The target is the TY-Chap N-terminal domain-containing protein.

Target sequence: MQQQEHTAAVIARALDKLISEGTDGSYLIVAIDEVYFQFLSIGDLQQRWLYCEAVSNEFLPEGQKLEPEQITALTLLGFVETVETPNYSCDFNISDSAVLADIGRMTLQVFATIYLCPSDSEVDIDLHIEESPPELRLDD

Starting minibinder: PPSERAYGSPATRARVRYPAQIRILSKRLRRRRGRPLSEAEREALLDLVERGDYAAFARLAERLRRQ

This is the structural model for those sequences.
């Protein structure tokens, strides 16, 4: 559908900006109401990765919580829970720009088929590029 | 395979996660009740997330949604 392809392309362009311009503290949020993905760009000159969190039942409203079958479907896509985060997380290796388009389409597919968001839902895309100095470890 | 450094530190992830979740709730409240989170409401939610009390966060968020 034209709307879905357009939205996926907007997400892919936002991800590209996050990777090319983002510093520590930068992120992209893709959301329908309270259902969201949050992306961080992490990597070095040799490898680029996107770290992605998908919202979990810890933060979903009571009427939107995931059933076990939906959680299983997320884990089959590579999303996992860790001790450090209440959300599901997944890593994407960014070998070329075509992967970004795949990620854009994947997020829309997950909204529709796992979180069961209506197909005509408004997708909020919120890119934040942190202008702060790079990650500070510690002072001398 | 990514390392912990590929993800950013736990502190970095927390700094990004807090604003995102609270921003999303604030947008929902603006749509539903006509006003976003107040400063006091935002600070209460941030305090709970910083303490890792996600059950209390969920209860407060649900109470705010009902207003």

All structures and effects described here come from computation, and none was measured in an experiment.

## A20K/R23Q

What does A20K/R23Q do to the starting binder? A20 rests against target I29, while R23 hydrogen-bonds to target Y27 and forms a salt bridge with target D126.

Predicted binding is reduced, and no reliable bound arrangement emerges. Crowding at 20 or the lost charge at 23 could be responsible.

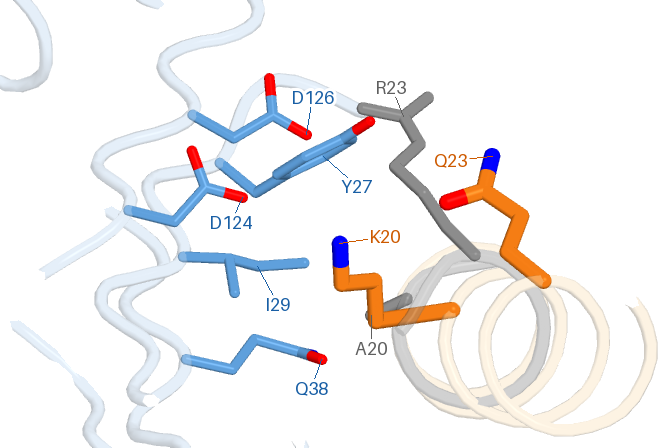
A20K/R23Q near target Y27, I29 and D126, with old side chains in gray, new ones in orange and target residues in blue. Dashes in these pictures mark polar contacts in a single prediction; some don't hold up in repeat predictions, and the text doesn't count them.

## P19K/R23K

How does P19K/R23K fare? P19 has no consistent target contact, and R23 reaches target Y27 and D126.

The pair is predicted to stabilize the complex greatly and becomes the working design. The binder repositions, with K23 keeping the salt bridge and lying against target Y27 and I29, while K19 has no regular partner. Lysine may fit better at 23, or removing proline may help the helix.

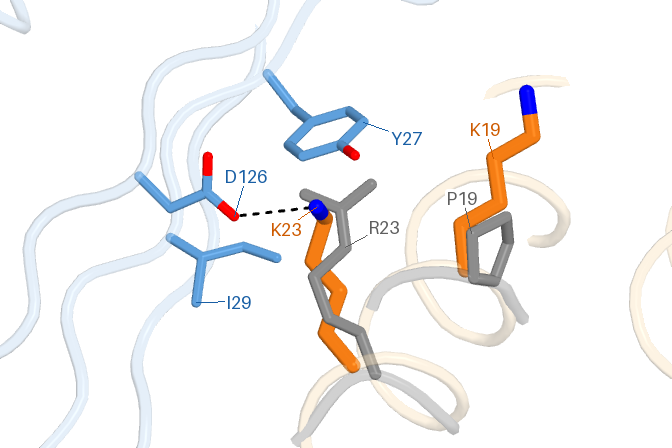
P19K/R23K with target Y27, I29 and D126.

## R17Y

What follows from R17Y? R17 forms a salt bridge with target E53 and touches target F59 and P86.

The edit is predicted to be severely damaging, leaving no credible complex. A rigid ring may not fit where flexible arginine does.

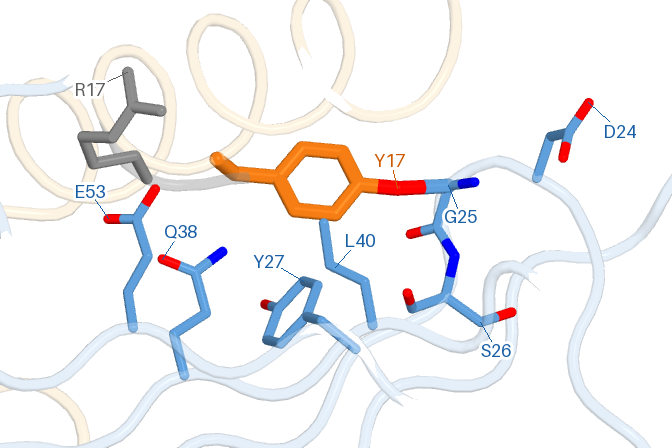
R17Y with target Y27, Q38, L40 and E53.

## R15K

Does R15K matter, when R15 has no lasting contact with the target?

Predicted binding is reduced. K15 finds no partner either, but the binder shifts, losing contacts with target D24 and bringing its E4 near the like-charged target E84. The contacts do not explain why it moves.

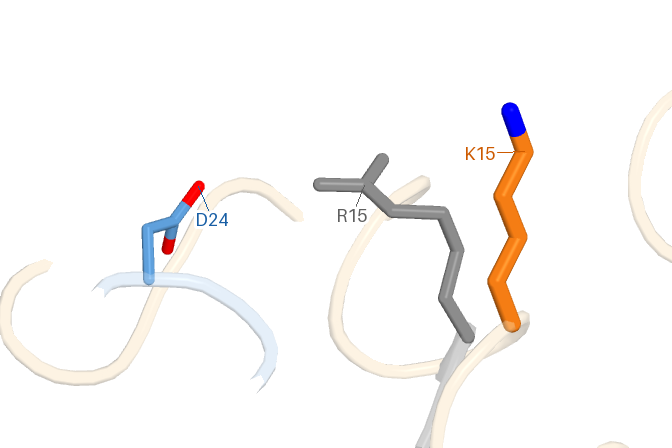
R15K with target D24.

## K23H

What happens with K23H? K23 lies against target Y27 and I29 and pairs with target D126.

This mutant is predicted to destabilize the complex. H23 keeps the first two contacts and hydrogen-bonds to Y27, but the salt bridge disappears as the binder moves. Histidine, shorter and mostly neutral, is probably a poor partner for the aspartate.

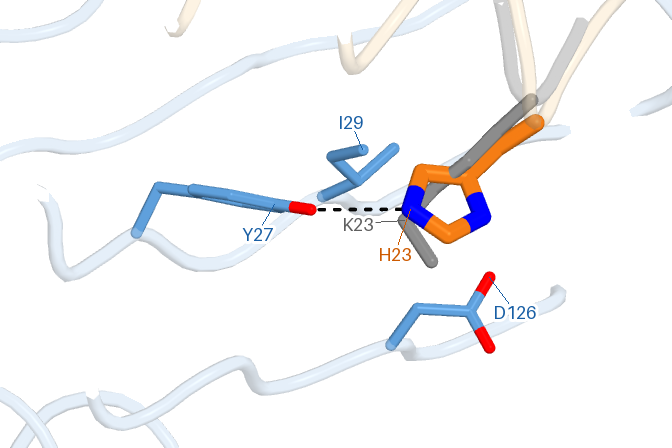
K23H with target Y27, I29 and D126.

## S3W/I24N

What is the effect of S3W/I24N? S3 makes no consistent target contact, whereas I24 sits against target E34 and Y36.

Predicted binding is sharply reduced, and the binder has no dependable placement. Asparagine may give up useful nonpolar contact, though the bulky tryptophan could also be at fault.

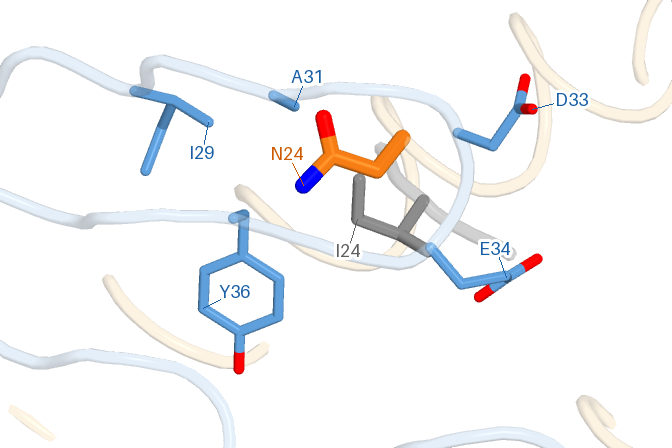
I24N with target I29, E34 and Y36.

## R13Q

How does the complex respond to R13Q? R13 leans on target Y51.

The edit is predicted to be damaging. Q13 touches target L40 instead, and the shifted binder loses a salt bridge between its R31 and target E34. Arginine's reach or charge may help position it on this acidic surface.

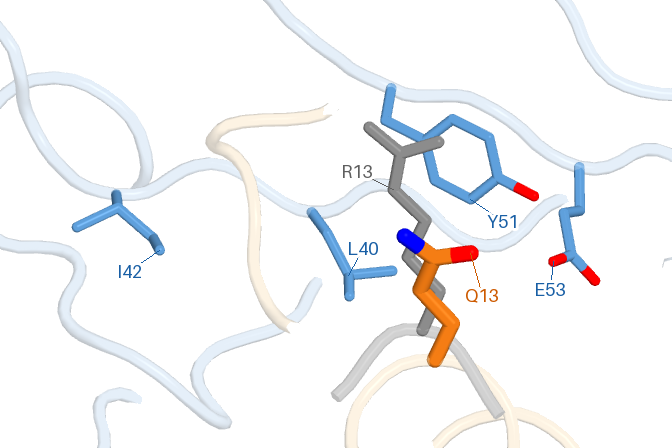
R13Q with target L40, Y51 and E53.

## R13D/Q21T

What about R13D/Q21T? R13 contacts target Y51, while Q21 hydrogen-bonds to target Y36 and touches target F59.

A large drop in binding is predicted. T21 keeps the hydrogen bond and the F59 contact, but D13 has no steady partner and the binder slips. Repulsion from the acidic target is plausible, although the shorter residue at 21 may contribute.

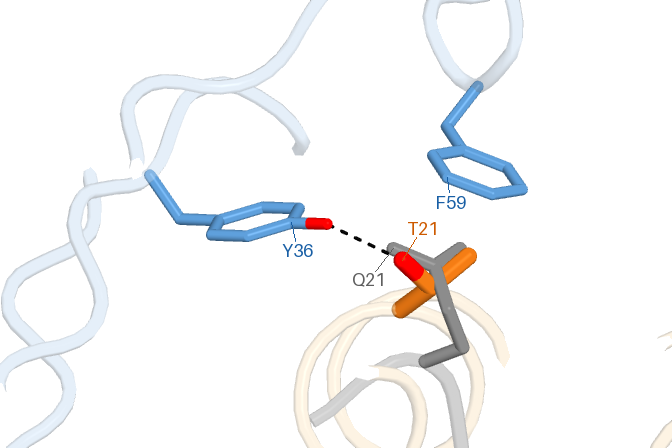
Q21T with target Y36 and F59.

## Y7I/T12Y

Where does Y7I/T12Y lead? Y7 hydrogen-bonds to the backbone of target G22 and touches target T23 and D24, while T12 hydrogen-bonds to that same D24.

The pair is predicted to destabilize the complex strongly. I7 loses regular contact, and Y12 settles against target G25 and L40 as the binder shifts. These new contacts apparently do not make up for the old ones.

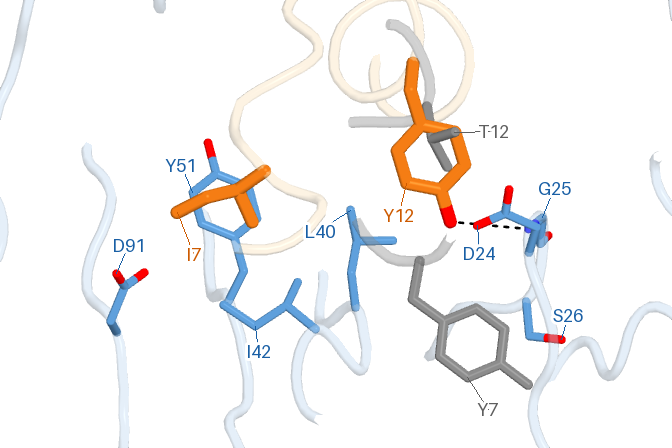
Y7I/T12Y with target D24, G25 and L40.

## A6K/I24Y

What does A6K/I24Y bring? A6 only grazes target D24, and I24 contacts target E34 and Y36.

Predicted binding is greatly reduced. K6 reaches target W49, Y24 lies on target I29 and A31, and binder A20 loses contact with I29. The tyrosine may be displacing the helix, but its effect cannot be separated from the lysine's.

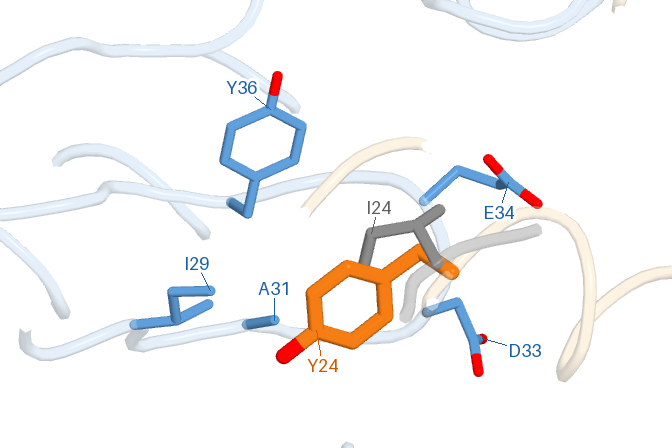
I24Y with target I29, A31, E34 and Y36.

## V16P/I24V

How does V16P/I24V compare? V16 nestles against target Y27, Q38 and L40, and I24 against target E34 and Y36.

The mutant is predicted to be very damaging, with no convincing bound structure. Proline may distort the main binding helix, and valine offers less surface than isoleucine.

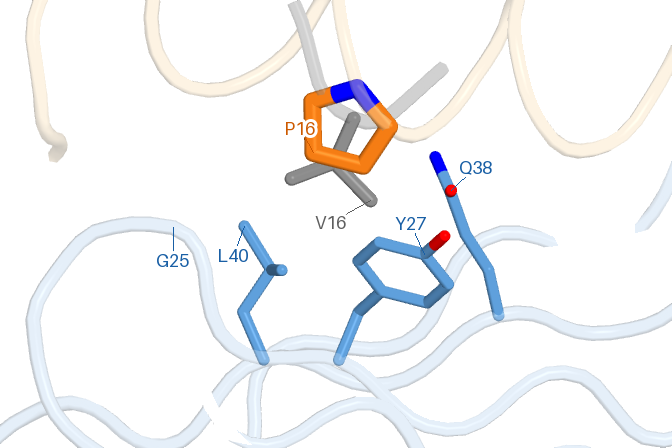
V16P with target Y27, Q38 and L40.

## R17W

What does R17W do in place of the arginine that meets target E53, F59 and P86?

It is predicted to destabilize the complex severely, and no trustworthy arrangement is found. Together with the tyrosine result, this suggests too little room for a large ring.

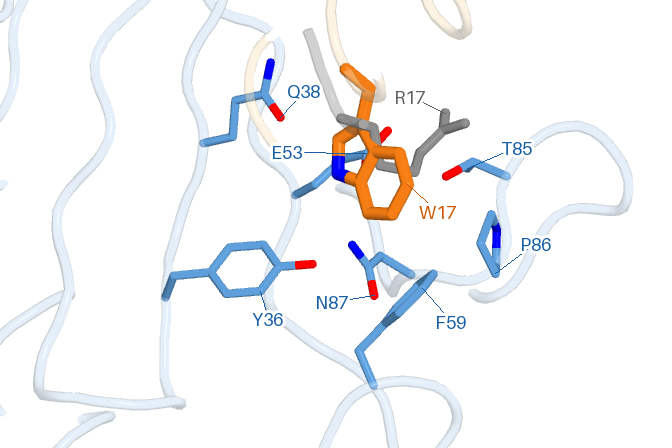
R17W with target E53, F59 and P86.

## Y7L/S26N

What comes of Y7L/S26N? Y7 contacts target G22, T23 and D24, while S26 has no regular partner.

Predicted binding is improved, and this mutant becomes the working design. L7 touches target D24, S41 and I42 and makes a backbone hydrogen bond with target G43. Leucine may suit this patch, though N26, which makes no consistent contact, could help indirectly.

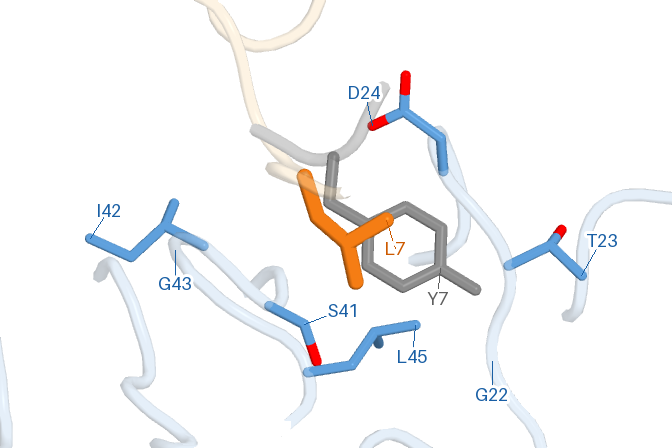
Y7L with target D24, S41, I42 and G43.

## R17A

How does R17A play out? R17 still pairs with target E53 and touches target F59 and P86.

The edit is predicted to be advantageous and joins the working design. A17 keeps only the P86 contact. The binder resettles, with L7 leaving its recent partners, P2 meeting target W49 and D91, and S3 meeting target Y51. A small side chain may permit a fit worth more than the salt bridge.

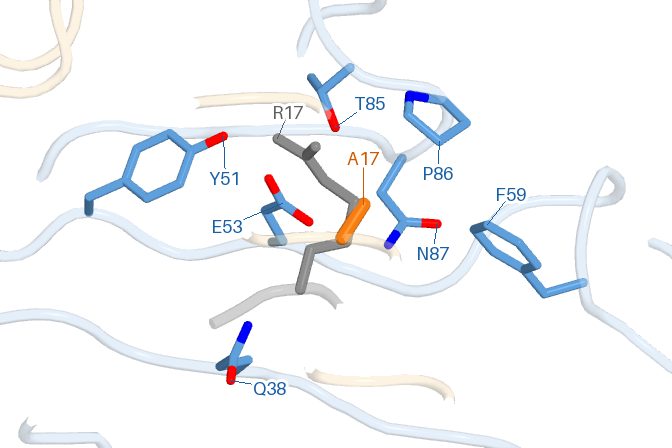
R17A with target E53, F59 and P86.

## R65H

What happens with R65H? R65, on the binder's fourth helix, forms a salt bridge with target E34.

Predicted binding falls steeply, with no reliable docked structure. Histidine probably lacks the length and charge to hold this pairing.

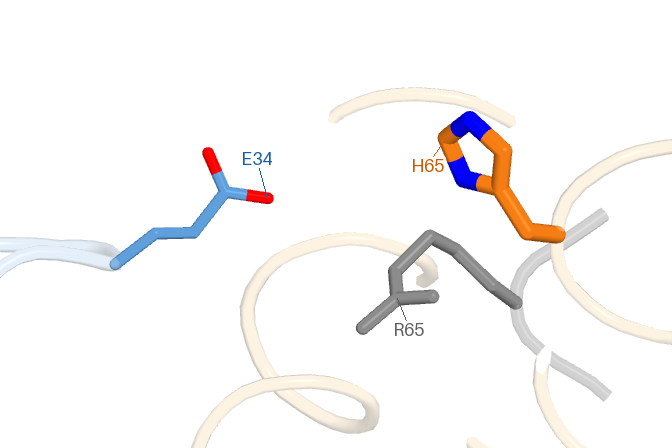
R65H with target E34.

## A6E/E50R

What difference does A6E/E50R make? A6 now rests on target I42, and E50 just brushes target D140.

The pair is predicted to be tolerated, with binding essentially unchanged, so the working design stays as it is. E6 still touches target I42, and R50 only skims target D139. Neither new charge appears to find a firm partner.

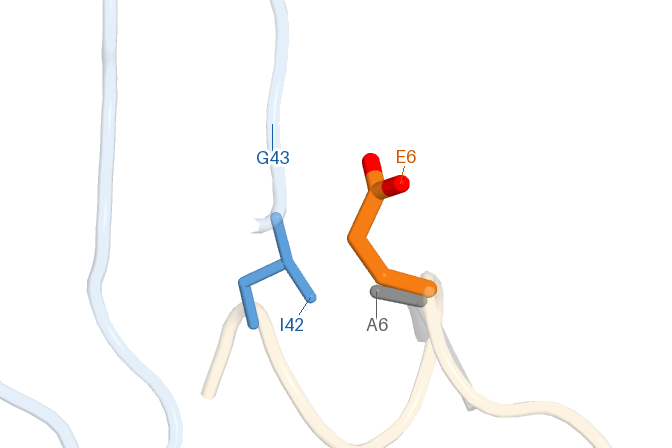
A6E with target I42 and G43.

## A17G/R42H

What is the result of A17G/R42H? A17 touches target P86, while R42 has no steady target contact.

The mutant is predicted to be highly damaging and yields no credible complex. Glycine removes the methyl group and may loosen the helix, though R42H could share the blame.

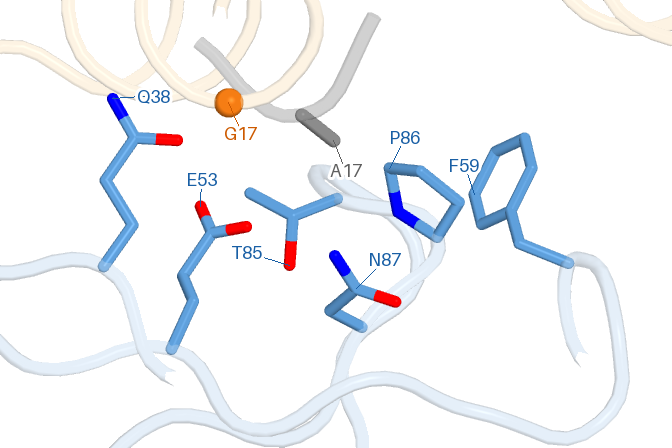
A17G with target E53, F59 and P86.

## What this target wants

The best design carries Y7L/R17A/P19K/R23K/S26N. Its modelled interface is confident, and its predicted binding is far better than that of the starting binder.

Final sequence: PPSERALGSPATRARVAYKAQIKILNKRLRRRRGRPLSEAEREALLDLVERGDYAAFARLAERLRRQ

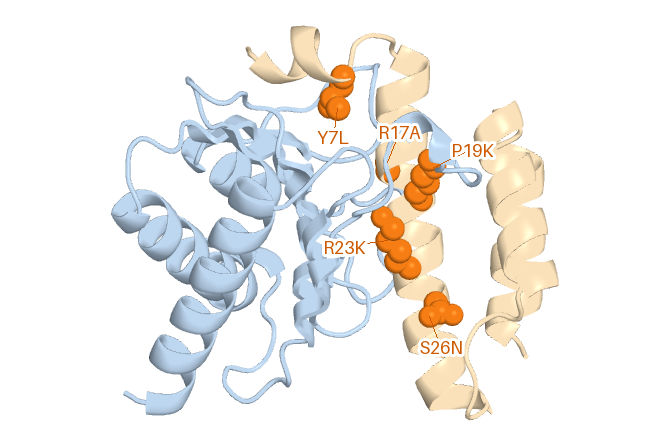
The whole final complex, with the target in pale blue, the binder in pale orange and the changed side chains as orange spheres.

The predictions favor a binder whose second helix carries most of the interface. At its center are the nonpolar V16 against target L40, a small alanine at 17 against target P86, and A20 and I24 against target Y36. Binder Q21 hydrogen-bonds to that tyrosine, and K23 lies over target Y27 and I29, now hydrogen-bonding to target Q38. On the first helix, P2, S3, A6 and L7 cover the patch formed by target I42, W49, Y51 and D91.

Around this center, the models favor long, positively charged side chains. Binder K19 pairs with target D140, K27 with target D124, R31 with target D33, and both R28 and R65 with target E34. Binder R13 lies against target E84. A salt bridge is not always worth keeping, however, as R17A shows.

The predictions argue against large rings at 17, histidine at 23 or 65, glutamine at 13 and lysine at 15. Proline at 16, glycine at 17, aspartate at 13 and replacements for I24 also look unfavorable, with less certainty because each was tried only alongside another edit.